# Fitting an antibody to the helical face of an ABM domain

A lone phenylalanine lies among the alanines, isoleucines and charged side chains of a mostly helical site on our target, an ABM domain-containing protein from Sphingomonadales. The binder is an antibody Fv with a heavy chain (HC) and a light chain (LC), each numbered sequentially.

Target sequence: MISTIVRFKLAPGETHEEALEEIKKTIPIYQAAAPALIRKAIHLDAEAGVGRSIYLWADRASAEAFFARASEMIKAKTGHAPDVEYLDCDIVVDNQSGDVIFN

Starting binder: VH: EVQLVESGGGLVKPGGSLRLSCAASGFSISTTAMNWVRQAPGKGLEWVSYIYLNGRTIYYADTVKGRFTISRDNAKNSLYLQMNSLRAEDTAVYYCARLTITSAVWGQGTTVTVSS VL: DIVMTQSPDSLAVSLGERATINCKSSQSYDGNPLGLMLLTWFQQKPGQPPKLLIYWADTRASGVPDRFSGSGSGTDFTLTISSLQAEDVAVYYCQNLYGDSMTFGQGTKLEIK

Predicted complex (target, then binder):
Amino acid sequence: MISTIVRFKLAPGETHEEALEEIKKTIPIYQAAAPALIRKAIHLDAEAGVGRSIYLWADRASAEAFFARASEMIKAKTGHAPDVEYLDCDIVVDNQSGDVIFN
Amino acid sequence: EVQLVESGGGLVKPGGSLRLSCAASGFSISTTAMNWVRQAPGKGLEWVSYIYLNGRTIYYADTVKGRFTISRDNAKNSLYLQMNSLRAEDTAVYYCARLTITSAVWGQGTTVTVSS
Amino acid sequence: DIVMTQSPDSLAVSLGERATINCKSSQSYDGNPLGLMLLTWFQQKPGQPPKLLIYWADTRASGVPDRFSGSGSGTDFTLTISSLQAEDVAVYYCQNLYGDSMTFGQGTKLEIK
Repeated sequence: MISTIVRFKLAPGETHEEALEEIKKTIPIYQAAAPALIRKAIHLDAEAGVGRSIYLWADRASAEAFFARASEMIKAKTGHAPDVEYLDCDIVVDNQSGDVIFN
Repeated sequence: EVQLVESGGGLVKPGGSLRLSCAASGFSISTTAMNWVRQAPGKGLEWVSYIYLNGRTIYYADTVKGRFTISRDNAKNSLYLQMNSLRAEDTAVYYCARLTITSAVWGQGTTVTVSS
Repeated sequence: DIVMTQSPDSLAVSLGERATINCKSSQSYDGNPLGLMLLTWFQQKPGQPPKLLIYWADTRASGVPDRFSGSGSGTDFTLTISSLQAEDVAVYYCQNLYGDSMTFGQGTKLEIK
């Protein structure tokens, strides 16, 4: 398993509500990325004009393939590539399933 | 070795009912959304229904809404389609499918014929 | 729902020549920076289930020959076969994965001229 932390810019002057409506359009992509994508949390800071997403992936190859292509698409659309940080998961504690995963 | 196998197709009169099953092997359906897609003789692919991995987010094509019910049994690793009030235009090969942004797994299909 | 419209409905191309199949969506994917990830192409030969050909609008699935390519943006997408081979005779479908439906184009039948 691997985590990614993704930092991205909002459109200039975009409100929280406007950013949220645009981000909702991406939900079907992340739903269809299962089972490779396990979880995603999306955070918006409209005052700072930025967003952050925290992902949990089943494997590094899936995450790398996704962001290699997604960064190109986002840069072409917005002018800015997202900042993607890859973090190997040594231990995952999942209280919803009751599982503990050692890597 | 990832495989989907449909069953339960057959001949049925208009207004009748039929239940399709799809057995998955080589992966757990509990981790992914599942679909039914049909193809009438000599026609194109028509998406029928979608069920998300939580079993509660469900969508239907307008042509089947109110007549068909998709369900899943994660313990049996199986997908189902209950078809009620069948019409001649429901005649098709019905495919079970796992469709993701990077991959697709299709069964071989099961034939449903609605004829008086 | 998003309607996917393919053109032409059928196409005859000589061996070794270029075949071009178009797909048009009723709504633009440009409102979504990752919208291209929702466009998929399938190949279906007689008596077989569909086979994944192109995902993410332009990325070949494993085992798909280099002569197949996908492109497009907004509402307009294209599947290209650069040098037609006999085994490429099939019906080709574009598919949308966006929203609360997973609609297919009506299909394009490709034949040898």

Every structure here is modelled, and every effect on binding is a computed judgment of the interface, not a measurement.

Binder residues carry HC or LC, and those without a prefix belong to the target. At the start, the first LC loop covers Ile29, Phe66 and Met73, while the HC meets the stretch from Gln31 to Ala33. Each candidate is built on the current lead, the best design so far.

## Around Pro28 and Ile29

What happens with LC Gly99Leu, at a third-loop glycine that only grazes Pro28? The candidate comes out behind in the prediction. It has no reliable pose to inspect, though a bulky, nonpolar side chain may be a poor match for this spot.

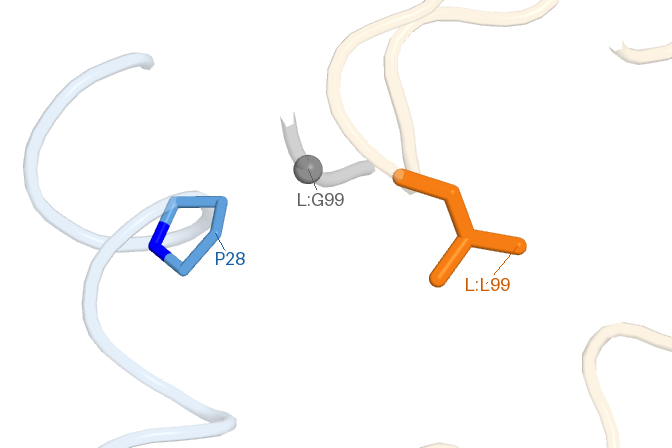
LC Gly99Leu beside Pro28, with the old side chain gray, the new one orange and the target blue. Each close-up shows one of several predicted models, with close polar atoms joined by dashes; only those that persist from model to model count as bonds in the text.

HC Tyr52 rests on Gln31, LC Asn32 touches Thr26 and hydrogen-bonds to the Lys25 backbone, and LC Pro33 lies against Ile74 and Lys77. How does HC Tyr52Asn with LC Asn32Glu/Pro33Tyr fare? The calculation strongly disfavors it. No dependable pose emerges, and the effects of the replacements cannot be separated.

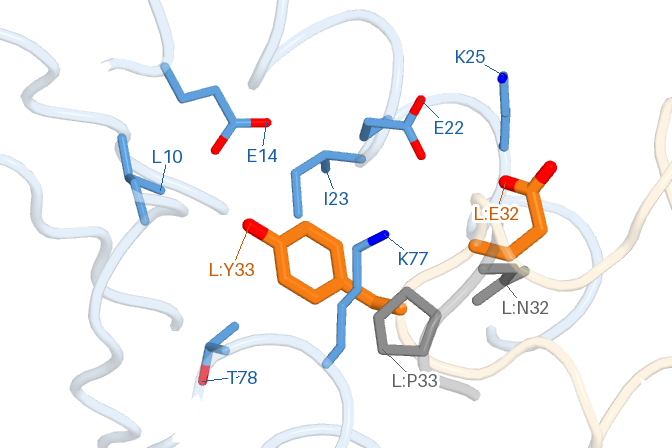
LC Asn32Glu/Pro33Tyr, with target residues including Glu22, Lys25 and Lys77.

What about HC Leu53Val with LC Leu34Val/Leu38Ile? HC Leu53 skims Ala34, LC Leu34 nestles against Ala70, Met73 and Ile74, and LC Leu38 meets Ile29. This candidate underperforms badly in silico and cannot be placed with confidence. All the new side chains branch close to the backbone, so shape may matter even when hydrophobic character is kept.

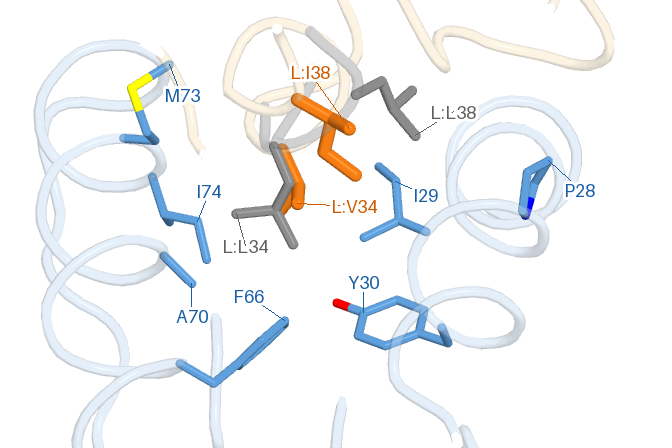
LC Leu34Val/Leu38Ile among Ile29, Phe66, Ala70, Met73 and Ile74.

## The Ala32 patch and the Lys25 edge

In the third HC loop, HC Thr100 brushes Ala32 and Ala34, while HC Ile101 contacts Ile29, Ala32, Ala33 and Phe66 and shares a backbone hydrogen bond with Ala32. What comes of HC Thr100Val/Ile101Lys, together with LC Leu38Phe over Ile29? The prediction is about level, and the current lead stays.

HC Val100 and HC Lys101 scarcely reach Ala32, and LC Asn32 loses its bond to Lys25. However, LC Phe38 covers Thr26 as well as Ile29, and new hydrogen bonds join HC Tyr50 to Gln31 and LC Tyr98 to Glu22. Gains plausibly offset losses.

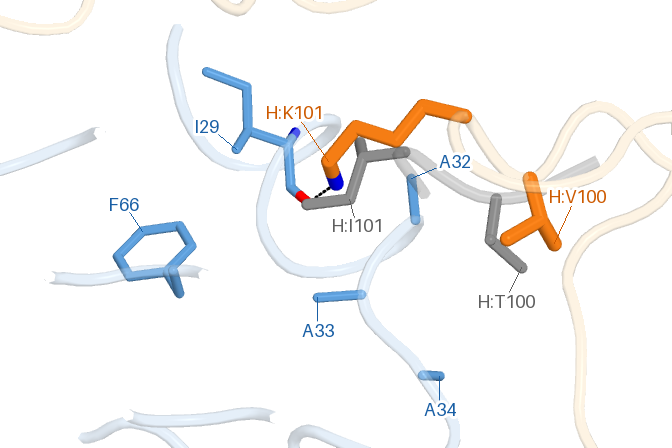
HC Thr100Val/Ile101Lys near Ile29, Ala32, Ala33, Ala34 and Phe66.

How does LC Asn32Ile do, replacing the first-loop asparagine that lies against Lys25 and Thr26 and bonds to the Lys25 backbone? It comes out ahead in the prediction and becomes the current lead. The isoleucine leans on Lys25 without the hydrogen bond, LC Pro33 shifts from Lys77 to Lys25 and Thr26, and LC Tyr98 picks up Pro28. The benefit may come from how the loop settles more than from isoleucine itself.

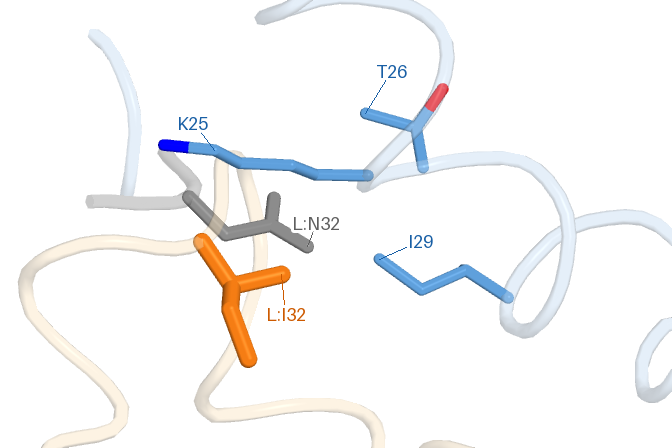
LC Asn32Ile beside Lys25, Thr26 and Ile29.

What does HC Thr100Met do where threonine lightly touches Ala32 and Ala34? It falls far behind in the prediction. Methionine grazes the same residues plus Pro35, so the contacts do not explain the drop.

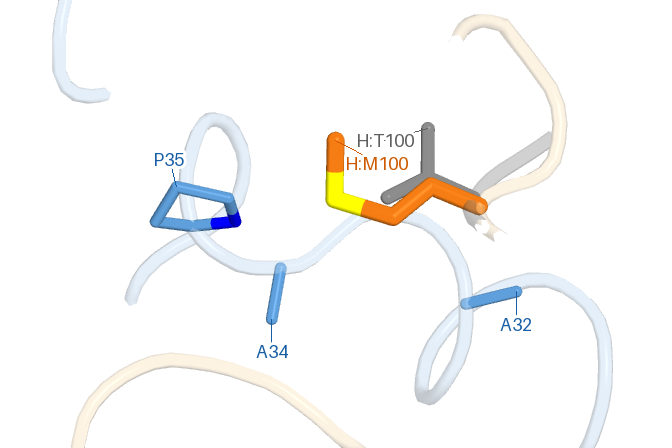
HC Thr100Met next to Ala32, Ala34 and Pro35.

HC Thr32 skims Ala34 and Pro35, HC Tyr52 covers Gln31, and HC Ile101 sits on Ala32, Ala33 and Phe66. Where does HC Thr32Tyr/Tyr52Leu/Ile101Val land? It is heavily disfavored by the calculation, with no trustworthy pose. Losing the aromatic ring over Gln31 is one possible cause among several.

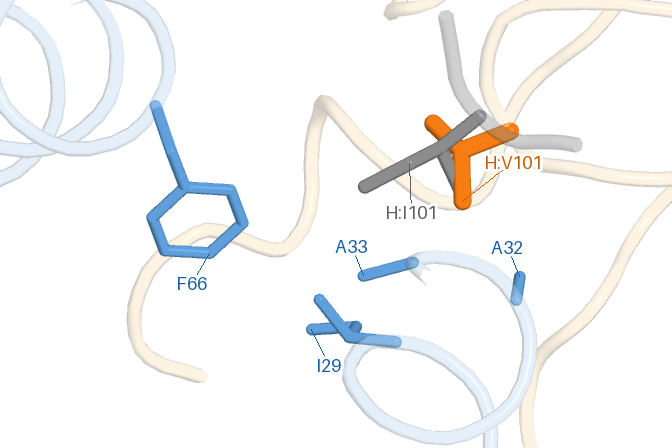
HC Ile101Val with Ile29, Ala32, Ala33 and Phe66.

What if LC Leu38Lys puts a charge where leucine rests on Ile29? The candidate underperforms in silico. Lysine keeps the Ile29 contact and hydrogen-bonds to the Lys25 backbone, and other contacts form elsewhere, though LC Tyr98 leaves Pro28. The cost of drawing a charged group partly out of water may outweigh those gains.

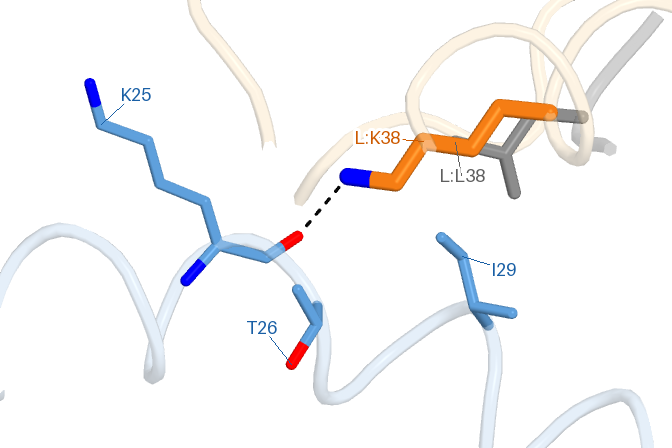
LC Leu38Lys beside Lys25, Thr26 and Ile29.

## From Ile74 across to Pro35

LC Pro33 lies on Lys25 and Thr26, LC Leu34 covers Ala70, Met73 and Ile74, and HC Tyr50 has no consistent partner. What follows from HC Tyr50Trp with LC Pro33Glu/Leu34Gly? The prediction puts it far behind the current lead.

LC Glu33 reaches Ile74, but LC Gly34 only brushes Ile29 and Met73, HC Trp50 hardly meets Gln31, and LC Asp30 loses its backbone hydrogen bond to Lys77. Removing a rigid proline and a hydrophobic leucine together probably loosens the loop.

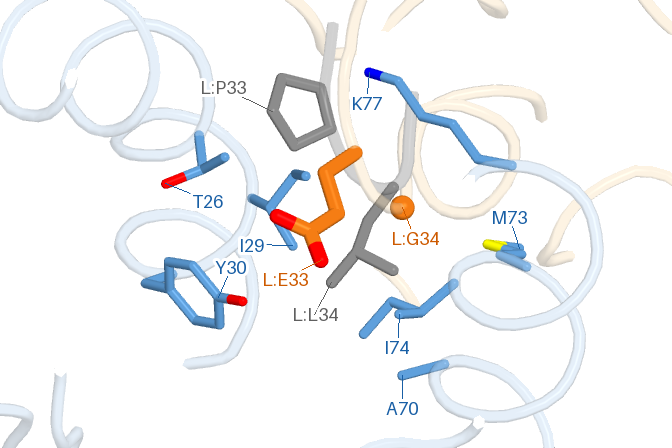
LC Pro33Glu/Leu34Gly among Thr26, Ile29, Ala70, Met73, Ile74 and Lys77.

How do smaller side chains fare in HC Thr31Ala/Tyr52Ser with LC Leu38Ala? HC Thr31 just reaches Ala34 and Pro35, whereas HC Tyr52 and LC Leu38 press against Gln31 and Ile29, respectively. The combination underperforms by a wide margin in silico. Its pose is uncertain, but lost packing at Gln31 and Ile29 is a reasonable suspect.

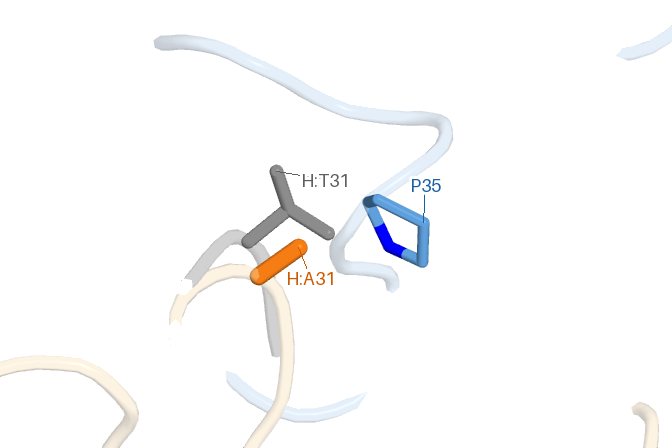
HC Thr31Ala next to Pro35.

And HC Thr32Val/Tyr50Leu with LC Gly35Phe? HC Thr32 grazes Ala34 and Pro35, HC Tyr50 makes no lasting contact, and LC Gly35 skims Ile29. The calculation disfavors this candidate. HC Val32 settles against Pro35, but HC Leu50 finds no partner, LC Phe35 still only skims Ile29, and LC Pro33 leaves Lys25. The new ring may disturb the loop while adding little packing.

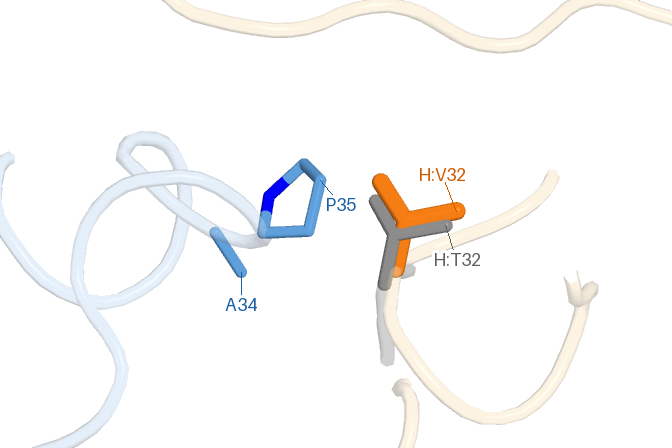
HC Thr32Val beside Ala34 and Pro35.

## Around Phe66 and Arg69

LC Met37 spans Ile29, Phe66, Arg69, Ala70 and Met73, LC Asp58 in the second loop forms a salt bridge with Arg69, and LC Gly99 brushes Pro28. What does LC Met37Phe/Asp58Ser/Gly99Asn bring? It outperforms the current lead in silico and takes its place.

LC Phe37 meets the same residues as the methionine, and LC Ser58 hydrogen-bonds to Arg69. New hydrogen bonds link LC Asn99 to Gln31 and LC Tyr98 to the Lys25 backbone. A rigid ring may fill the largely hydrophobic patch better, and an amide is a natural partner for glutamine, but no single replacement can claim the gain.

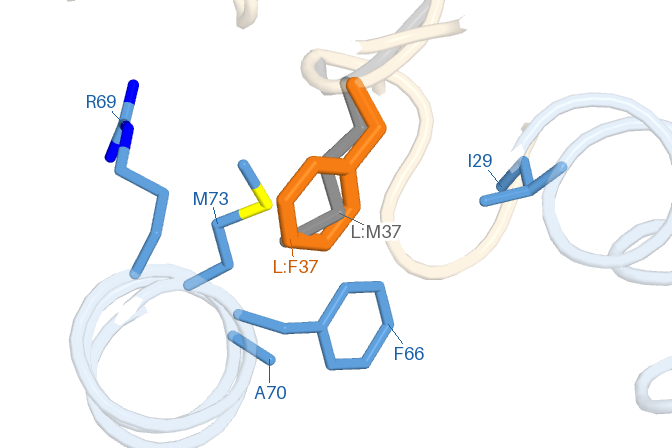
LC Met37Phe among Ile29, Phe66, Arg69, Ala70 and Met73.

HC Ile101 contacts Ala32, Ala33 and Phe66, LC Pro33 touches Lys25 and Thr26, and LC Leu36 leans on Met73. How does HC Ile101Ala with LC Pro33Thr/Leu36Phe compare? It comes out behind in the prediction.

HC Ala101 keeps its contact and backbone bond with Ala32 but gives up Ala33 and Phe66, and LC Thr33 makes only glancing contacts. LC Phe36 adds Arg69, while LC Phe37 loses Met73 and LC Asp30 loses its bond to Lys77. Thinner packing on both chains is a likely explanation.

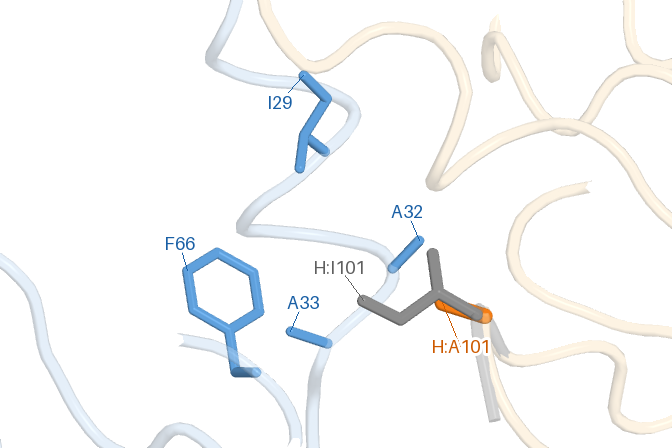
HC Ile101Ala near Ile29, Ala32, Ala33 and Phe66.

What if that same isoleucine changes through HC Ile101Asp, while LC Ser58Asp/Asn99Ser replaces the hydrogen-bond partners of Arg69 and Gln31? This candidate is disfavored by the calculation. The Arg69 salt bridge returns, and HC Asp101 holds on to Ala32 and Ala33, but not Phe66. LC Ser99 merely grazes Pro28, and LC Tyr98 loses its Lys25 bond. Either the missing hydrogen bonds or a carboxylate on a nonpolar patch could be responsible.

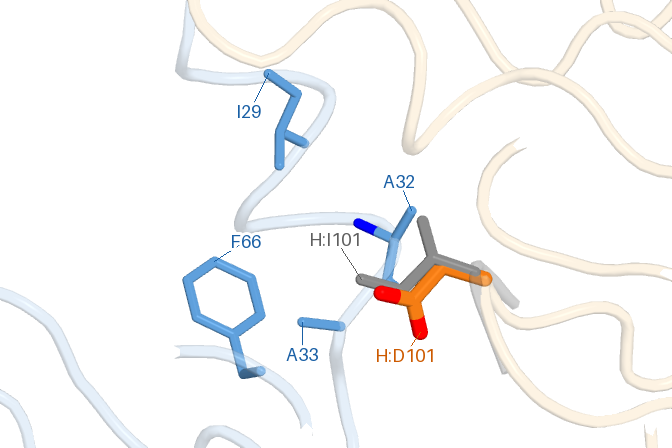
HC Ile101Asp with Ile29, Ala32, Ala33 and Phe66.

## Between Glu22 and Lys77

In the current lead, LC Gly31 brushes Glu22 and Lys25, LC Ile32 now only skims Lys25 and Ile29, and LC Gly35 grazes Ile29. What is the effect of LC Gly31Ser/Ile32Asn/Gly35Leu? The calculation favors it, making it the current lead.

The new residues touch the target only lightly. Their neighbor LC Pro33, however, moves from Lys25 and Thr26 onto Met73, Ile74 and Lys77, while LC Leu34 lets go of Met73. The gain may reflect a reseated loop, and the return of LC Asn32 suggests that the preference there depends on its neighbors.

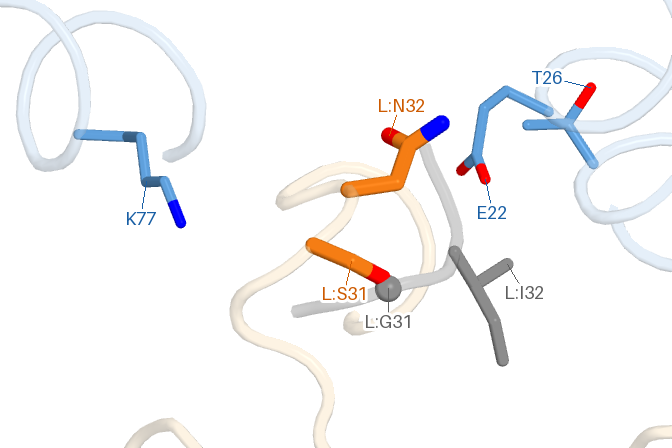
LC Gly31Ser/Ile32Asn near Glu22, Thr26 and Lys77, with the old binder laid onto the new pose.

## The whole interface

That candidate is the best overall, far ahead of the start in the prediction and with a confidently modelled interface. It carries LC Gly31Ser/Gly35Leu/Met37Phe/Asp58Ser/Gly99Asn and an unchanged HC.

Final binder: VH: EVQLVESGGGLVKPGGSLRLSCAASGFSISTTAMNWVRQAPGKGLEWVSYIYLNGRTIYYADTVKGRFTISRDNAKNSLYLQMNSLRAEDTAVYYCARLTITSAVWGQGTTVTVSS VL: DIVMTQSPDSLAVSLGERATINCKSSQSYDSNPLLLFLLTWFQQKPGQPPKLLIYWASTRASGVPDRFSGSGSGTDFTLTISSLQAEDVAVYYCQNLYNDSMTFGQGTKLEIK

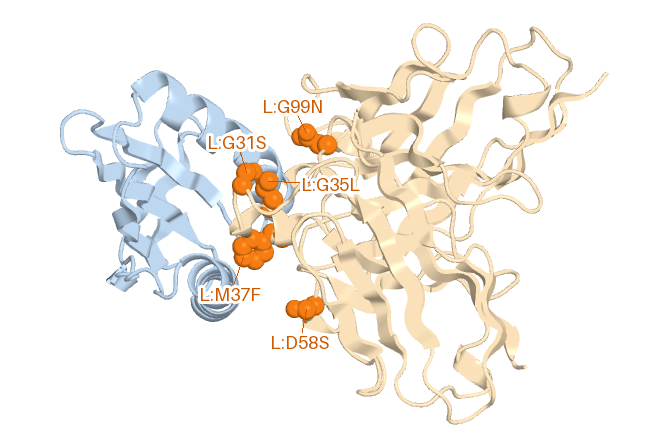
The final complex, with the target pale blue, the binder pale orange and side chains that differ from the start as orange spheres.

The predictions favor a hydrophobic first LC loop laid across the target's helices. An aromatic LC Phe37 sits among Ile29, Phe66 and Met73, LC Pro33, LC Leu34 and LC Leu36 cover the stretch from Ala70 to Lys77, and LC Leu38 rests on Pro28 and Ile29. Around this core, the favored design meets Arg69 with LC Trp56 and a small, polar LC Ser58, and Gln31 with the ring of HC Tyr52 and the amide of LC Asn99. HC Ile101 adds a backbone bond to Ala32 and a nonpolar reach to Phe66, although a candidate with lysine there holds level. Most of these preferences are inferred from contacts and combined replacements.

The clearest things to avoid are those the calculation disfavors on their own: leucine at LC 99, lysine at LC 38 and especially methionine at HC 100. Every candidate that replaces HC Tyr52, LC Pro33 or LC Leu34 also falls behind, always alongside other changes, so the predictions favor keeping that ring, that proline and that leucine.